# Shaping a nanobody against PilT

The starting design is a nanobody whose three binding loops (CDR1, CDR2 and CDR3) sit against a mostly helical patch of the twitching motility protein PilT from Campylobacterales. Every structure and outcome described here is computed rather than measured.

Target sequence: MKFKTALMGLLFGFSSLYAKSYYVEAGEMFNVEPQLLWAIAKTESNFDIKALNKNKNGTYDIGIMQINSIHLPELKEKYNIEQEDLYNPRVNIHIGAMILKRCLNKHEGNLVNGVTCYNGRIKDNPYGKKVLEELSLALETYNAKENSSVAQRSN

Starting nanobody: QVQLQESGGGLEQAGDSLRLSCAASGLTVPDYRQGWFRQAPGKEREFVAYINDLTGKTYYTNSVKGRFTISRDNAKNTVYLQMNSLKPEDTAVYYCARSLSIRISEDPGEFDYWGQGTQVTVSS

Folding the sequences together gives this model.
């Protein structure tokens, strides 16, 4: 089953009211899979747009995709995006997609390492596998539901 | 294919107002920088204003701040430039431009799509 179909099923609540999925929009802009952005948002904050978490090194993670404060100087200089803007989920998801794209490019050909890079160092870090397991479980749930529906229609 | 079409240009007197429109068609992805440039005879094309659709923030060149206002109607996929308190120095061909980037830029080379231009002439 394709990522777009599973993402629509998982976001069904409010995605039908002319609101384009922010994951689809950001994924198109940065050429990353929308379902992967969704899986990161679930893993990072369970979709809490107001999340703010302090790290031991004095940095902090902001919003639905937990954008690290180390990015704030670049975001201000190049995009005029400040911390307050990162509580807007559309802005946050776009910036998360940009950062993920940088990581995927840095780890070309290795999806697990590319996703793990979003969180931090690669060695001994289960993050990428955790995110991809969340996505796989969501797709399996969708596939099981779709197979039941197809079997009924084929009869 | 993306097409941008300006309208609303014309001849005005100093102190008057004019509103330019730029309608877009053929865009299949979000465009985040939408704006206006102008070119006076014998001069380089210069930045006038743009709006960032992701953040809603607007940017103006210094010579038009307080006189010009950029706005967007998303339902019509149209960007407007309201030009108040016109001066003879505002005489130029006005071009609308759009970009898929969210990066700050006043550089014409950072914009992907351009209209054909509309003449604005302001007599003293």
């Amino acid at each position: 089953m394709k990522f777009k179909t599973a993402l629509m099923g998982l976001l069904f609540g409010f995605s039908s009211l002319y609101a384009k999925s922010y994951y689809v929009e950001a994924g198109e802009m940065f050429n990353v899979e929308p379902q992967l952005l969704w899986a990161i948002a679930k893993t990072e904050s369970n979709f809490d747009i107001k999340a703010l978490n302090k790290n031991k090194n004095g940095t902090y993670d902001i919003g639905i995709m937990q954008i690290n404060s180390i990015h704030l100087p670049e975001l201000k200089e190049k995009y005029n995006i400040e911390q307050e803007d990162l509580y807007n989920p559309r802005v946050n998801i776009h910036i998360g997609a940009m950062i993920l794209k940088r990581c995927l490019n840095k780890h070309e050909g290795n999806l697990v390492n590319g996703v793990t890079c979003y969180n931090g160092r690669i060695k001994d870090n289960p993050y990428g596998k955790k995110v991809l397991e969340e996505l796989s479980l969501a797709l399996e749930t969708y596939n099981a539901k779709e197979n039941s529906s197809v079997a009924q229609r084929s009869n | 294919q993306v097409q941008l079409q300006e309208s609303g240009g014309g001849l005005e007197q100093a102190g008057d107002s004019l509103r330019l429109s730029c309608a877009a068609s053929g865009l299949t992805v979000p465009d985040y920088r939408q704006g206006w440039f102008r070119q006076a005879p014998g001069k380089e094309r210069e930045f006038v204003a743009y709006i960032n659709d992701l953040t809603g923030k607007t940017y103006y060149t210094n010579s038009v701040k307080g006189r010009f206002t950029i706005s967007r109607d998303n339902a019509k996929n149209t960007v407007y430039l309201q030009m108040n308190s016109l001066k003879p120095e505002d005489t130029a061909v006005y071009y609308c431009a759009r970009s898929l980037s969210i990066r700050i830029s006043e550089d014409p080379g950072e914009f992907d799509y351009w209209g054909q231009g509309t003449q604005v002439t302001v007599s003293s």

Numbering runs sequentially along each chain, not by an antibody scheme. In CDR1, Pro30 and Tyr32 meet the target's Glu25, Met29 and His94. CDR2 forms salt bridges from Asp53 to target Arg90 and from Lys57 to target Asp85, while CDR3 lies along target Lys78, Tyr79 and Asn80. All mutations are in the binder, each step building on the best design so far, called the parent sequence.

## Step 1: Leu54 and Tyr59

Are tyrosine in place of Leu54 and alanine in place of Tyr59 expected to increase affinity for the target?

No; a large decrease is expected. Leu54 nestles against target Arg90, Val91 and His94, and Tyr59 hydrogen-bonds to target Asn80. The variant cannot be placed reliably. Alanine cannot make that bond, and tyrosine may crowd the leucine's site, but their effects cannot be separated.

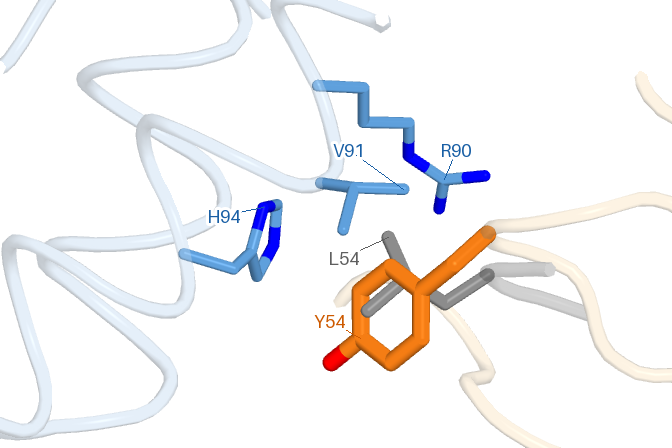
Tyrosine in place of Leu54 near target Arg90, Val91 and His94, with the old side chain gray, the new one orange and target residues blue. The close-ups each come from a single predicted structure, whose polar contacts are dashed; the text follows the consensus of the predictions, so the two can differ.

## Step 2: Tyr32 and Tyr59

Does phenylalanine in place of both Tyr32 and Tyr59 improve complementarity at the interface?

No, predicted binding worsens greatly, and the binder's position becomes uncertain. Both rings remain but lose their hydroxyls, so the side-chain hydrogen bonds to target His94 and Asn80 cannot form, a likely cause of the decline.

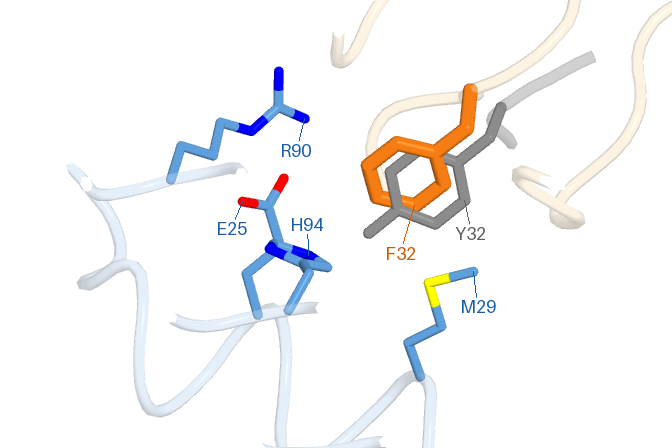
Phenylalanine in place of Tyr32, near target Glu25, Met29, Arg90 and His94.

## Step 3: Tyr32

Could phenylalanine in place of Tyr32, on its own, weaken the interaction?

Yes, it is predicted to weaken it. Tyr32 rests against target Met29 and His94 and hydrogen-bonds to the histidine. Without its hydroxyl, no dependable arrangement emerges. The loss is smaller than in step 2, suggesting that the Tyr59 hydroxyl also contributes.

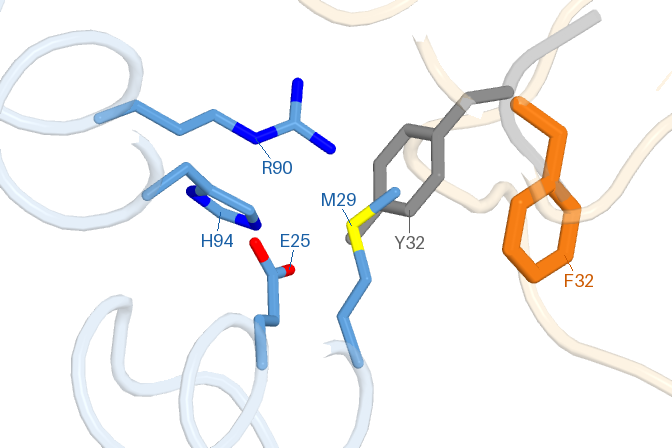
Phenylalanine in place of Tyr32, with target Met29 and His94 among its neighbors.

## Step 4: Ile102

Is lysine in place of Ile102 expected to increase affinity?

No; a large decrease is expected. Ile102 lies against target Met29 and Tyr79, a largely nonpolar surface. The variant's contacts are uncertain, but burying a charge there without a partner would probably be costly.

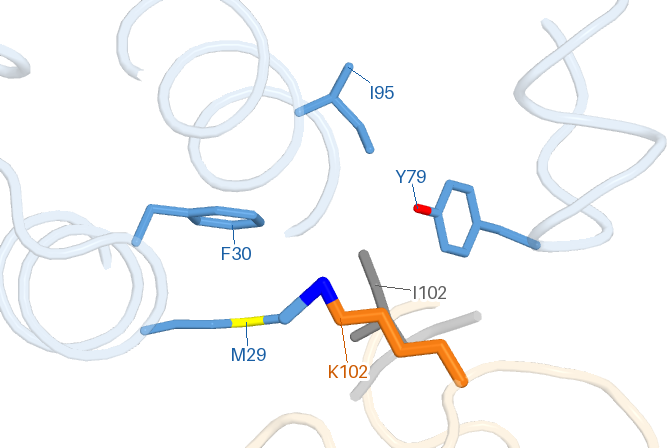
Lysine in place of Ile102, near target Met29, Phe30, Tyr79 and Ile95.

## Step 5: Tyr32 and Arg103

Do tryptophan in place of Tyr32 and serine in place of Arg103 improve the fit?

No, modelled binding worsens, with no trustworthy placement. Tryptophan may not reproduce tyrosine's hydrogen bond to target His94, and serine is probably too short to cover target Lys78 and Tyr79 as arginine does. Either could be responsible.

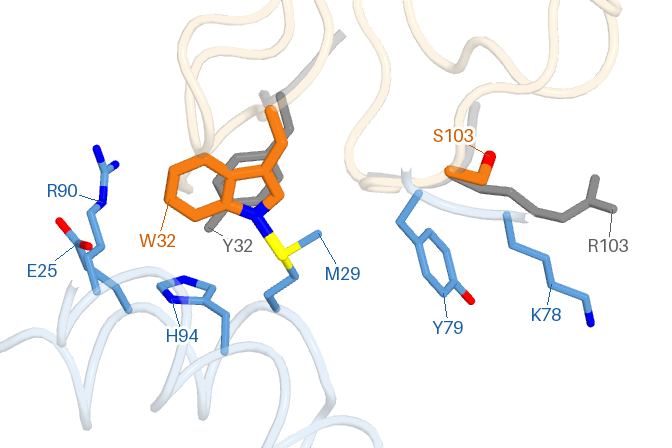
Tryptophan in place of Tyr32 and serine in place of Arg103, with target Met29, Lys78, Tyr79 and His94.

## Step 6: Leu54 and Arg103

Could serine in place of Leu54 and aspartate in place of Arg103 weaken the interaction?

Yes, a much weaker interaction is predicted. Arg103 sits near the like-charged target Lys78, so reversing its charge looks attractive. However, both replacements are short and polar, and may sacrifice packing around target Val91 and Tyr79. The modelled complex is too uncertain to confirm this.

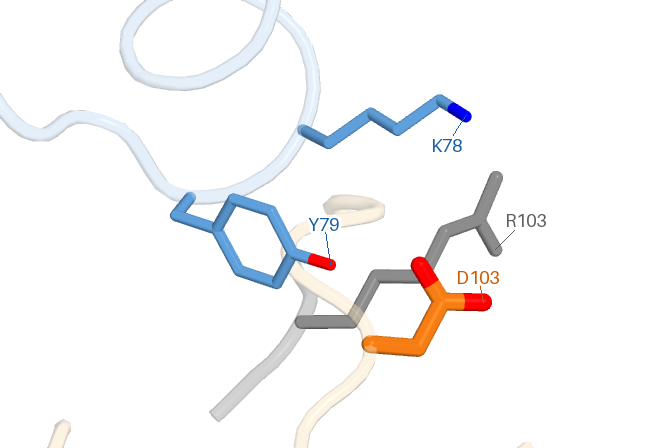
Aspartate in place of Arg103 beside target Lys78 and Tyr79, with the variant laid onto the parent's pose.

## Step 7: Pro30

Is asparagine in place of Pro30 expected to increase affinity?

Yes, an increase is expected. Proline only leans against target Glu25, whereas asparagine keeps that contact and adds a hydrogen bond. Offering a donor to this acidic residue plausibly explains the gain. Asn30 joins the parent sequence.

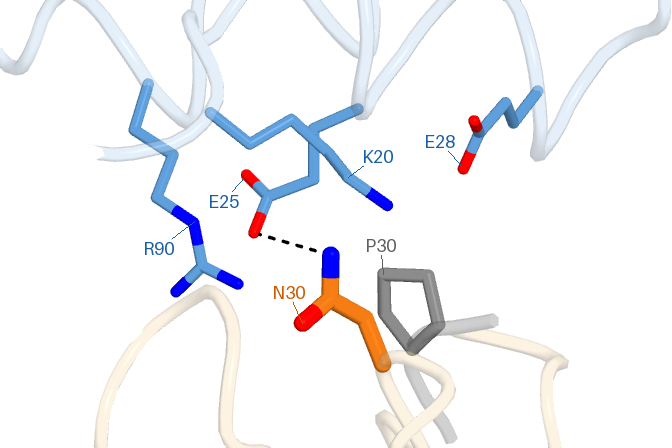
Asparagine in place of Pro30, near target Lys20, Glu25, Glu28 and Arg90.

## Step 8: Leu54 and Lys57

Do asparagine in place of Leu54 and aspartate in place of Lys57 improve complementarity?

No, computed binding worsens sharply, and the variant has no reliable position. Lys57 pairs with target Asp85 and hydrogen-bonds to the backbone of target Asn80. Aspartate would probably repel Asp85, while asparagine gives up leucine's nonpolar surface. Both may contribute.

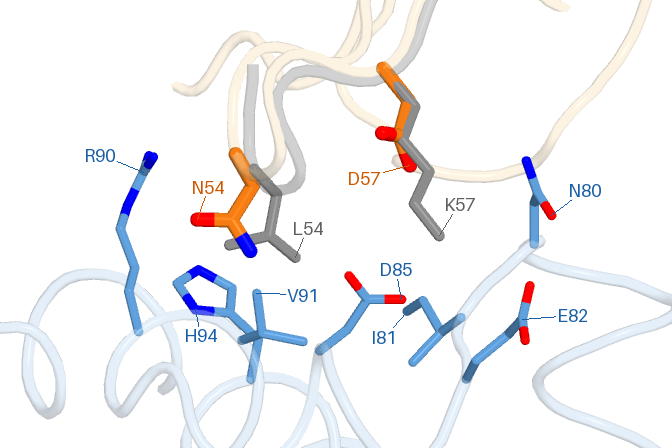
Asparagine in place of Leu54 and aspartate in place of Lys57, laid onto the parent's pose near target Asn80, Asp85, Val91 and His94.

## Step 9: Arg103

Could tyrosine in place of Arg103 weaken the interaction?

Yes, it is predicted to weaken it greatly. Tyrosine still contacts target Lys78 and Tyr79 and removes the pairing of like charges, so the contacts do not explain the loss.

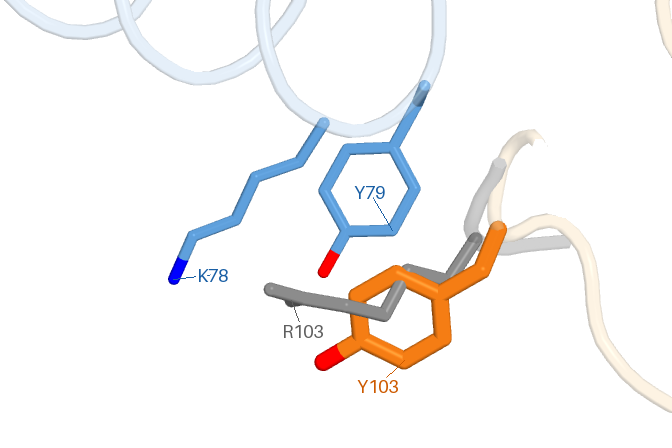
Tyrosine in place of Arg103, beside target Lys78 and Tyr79.

## Step 10: Asp53 and Leu54

Are tyrosine in place of Asp53 and valine in place of Leu54 expected to increase affinity?

No; a steep drop is expected. Asp53 holds target Arg90 through a salt bridge and a backbone hydrogen bond. Tyrosine cannot supply the charge, and the shorter valine may reach target Val91 and His94 less well, though the new contacts remain unresolved.

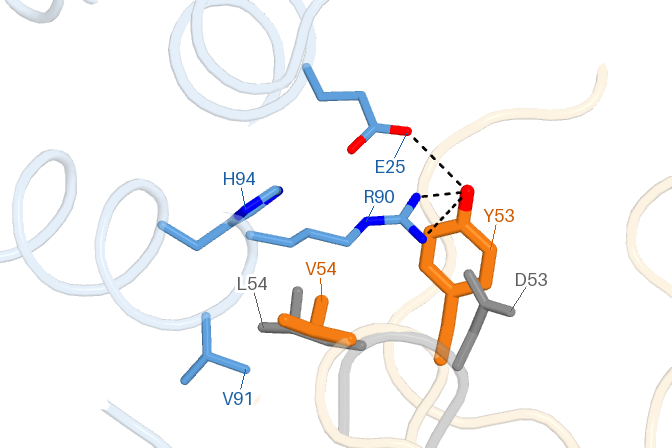
Tyrosine in place of Asp53 and valine in place of Leu54, near target Glu25, Arg90, Val91 and His94.

## Step 11: Leu100

Does serine in place of Leu100 improve the fit with the target?

Yes, predicted binding improves. Either residue only grazes target Met29, and binder Tyr32 loses its packing against target His94, so the contacts offer no clear reason. A small polar residue may simply suit the loop. Ser100 is carried forward.

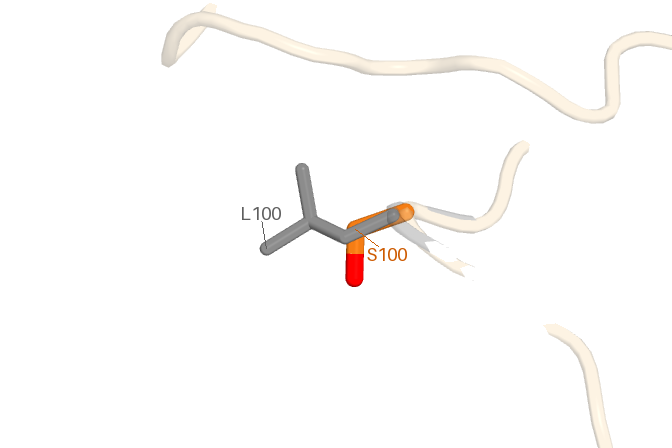
Serine in place of Leu100, with no target residue close enough to draw.

## Step 12: Asn52 and Ser101

Could glutamine in place of Asn52 and aspartate in place of Ser101 weaken the interaction?

Unlikely; they are predicted to strengthen it. Neither new residue contacts the target steadily, and Ser101's faint touch on target Met29 disappears. Elsewhere, binder Tyr32 regains its packing against target His94, and the charge of binder Arg103 no longer lies near target Lys78. The benefit may therefore be indirect. Both mutations enter the parent sequence.

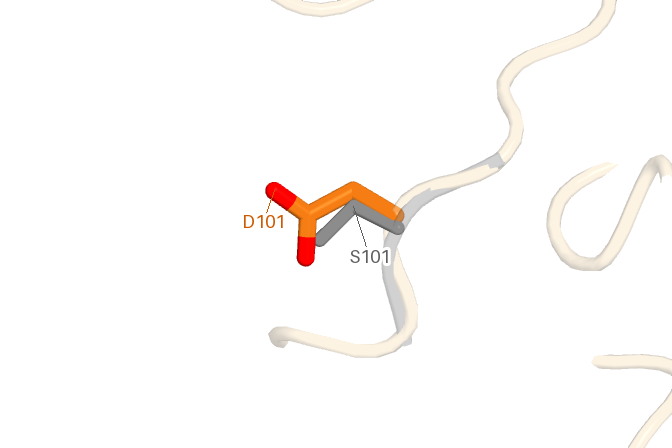
Aspartate in place of Ser101, with no target residue near enough to show.

## Step 13: Tyr32

Is arginine in place of Tyr32 expected to increase affinity?

No; a decrease is expected. Arginine makes no lasting contact, giving up tyrosine's packing against target Met29 and His94 and its hydrogen bond. Binder Gln52 gains a hydrogen bond to the backbone of target Tyr79, apparently too little to compensate.

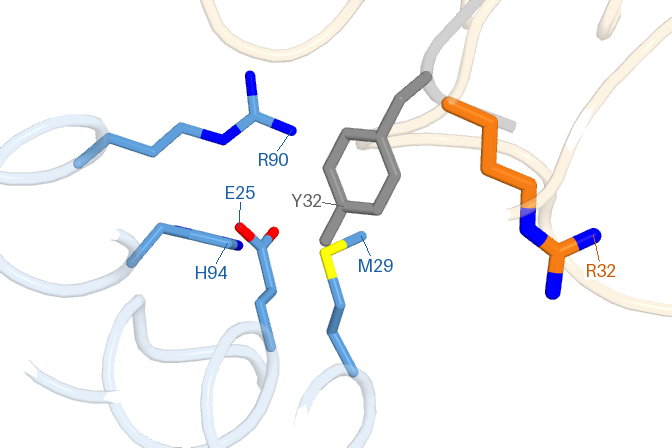
Arginine in place of Tyr32, near target Glu25, Met29, Arg90 and His94.

## Step 14: Asp31 and Gln34

Do proline in place of Asp31 and methionine in place of Gln34 improve complementarity?

Yes, modelled binding improves. Asp31 has no steady contact, but proline's nonpolar ring settles against target Glu25, Met29 and His94, while binder Tyr32 loses its contacts. Binder Ile102 also reaches target Phe30, and binder Gln52 hydrogen-bonds to the backbone of target Tyr79. Position 34 makes no steady contact before or after, though methionine could help shape the loop, so the credit cannot be divided. Both mutations are kept.

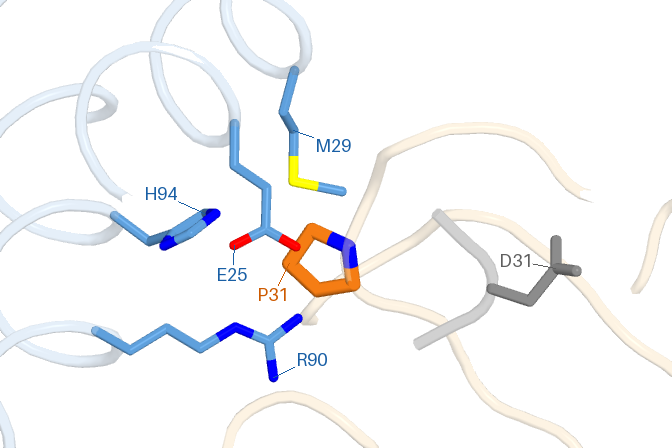
Proline in place of Asp31 near target Glu25, Met29, Arg90 and His94, with the old binder laid onto the new pose.

## Step 15: Ser100

Could tryptophan in place of Ser100 weaken the interaction?

Yes, a large weakening is predicted. Like serine, tryptophan only brushes target Met29. Binder Tyr32 recovers its contacts, but Pro31 loses target Met29 and His94, and Ile102 loses target Phe30. The bulky ring probably disturbs how the loops sit together.

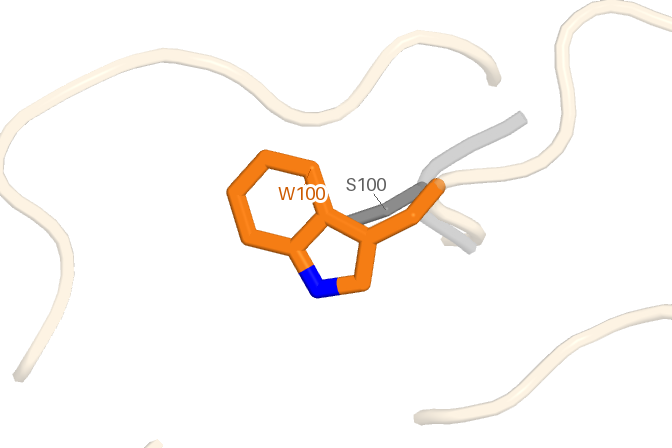
Tryptophan in place of Ser100, with no target residue close enough to draw.

## What this target wants

The best design comes from step 14 and is predicted to bind far better than the start, with a confidently modelled interface. It carries Asn30, Pro31, Met34, Gln52, Ser100 and Asp101.

Final nanobody: QVQLQESGGGLEQAGDSLRLSCAASGLTVNPYRMGWFRQAPGKEREFVAYIQDLTGKTYYTNSVKGRFTISRDNAKNTVYLQMNSLKPEDTAVYYCARSSDIRISEDPGEFDYWGQGTQVTVSS

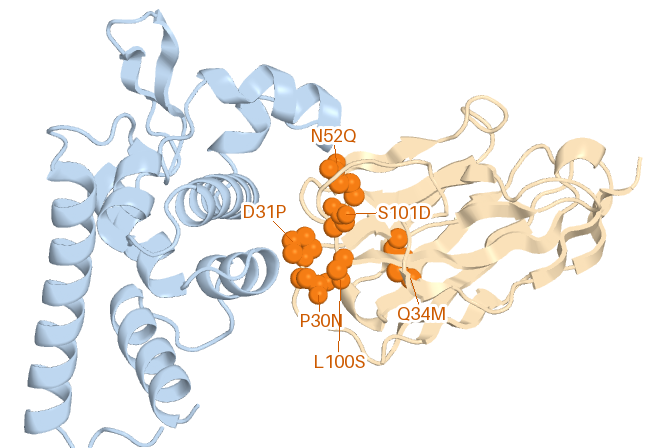
The whole final complex, with the target pale blue, the binder pale orange and side chains that differ from the start as orange spheres.

In CDR2, the predictions favor an acid at 53 for target Arg90, a base at 57 for target Asp85, leucine at 54 against target Val91 and His94, and tyrosine at 59 to hydrogen-bond with target Asn80. These preferences are inferred from paired mutations.

In CDR3, they favor nonpolar Ile102 against target Met29, Phe30 and Tyr79, arginine at 103, and a small residue at 100. Binder Ile104, never varied, pairs its backbone with that of target Lys78. In CDR1, they favor asparagine over proline at 30, although its hydrogen bond is absent from the final interface, and Pro31, introduced alongside Met34, covering target Glu25, Met29 and His94.

The predictions argue against lysine at 102, bulk at 100, disrupting the CDR2 salt bridges, and replacing Tyr32 while it engages target His94. They also caution against removing Arg103 merely because a like charge lies nearby.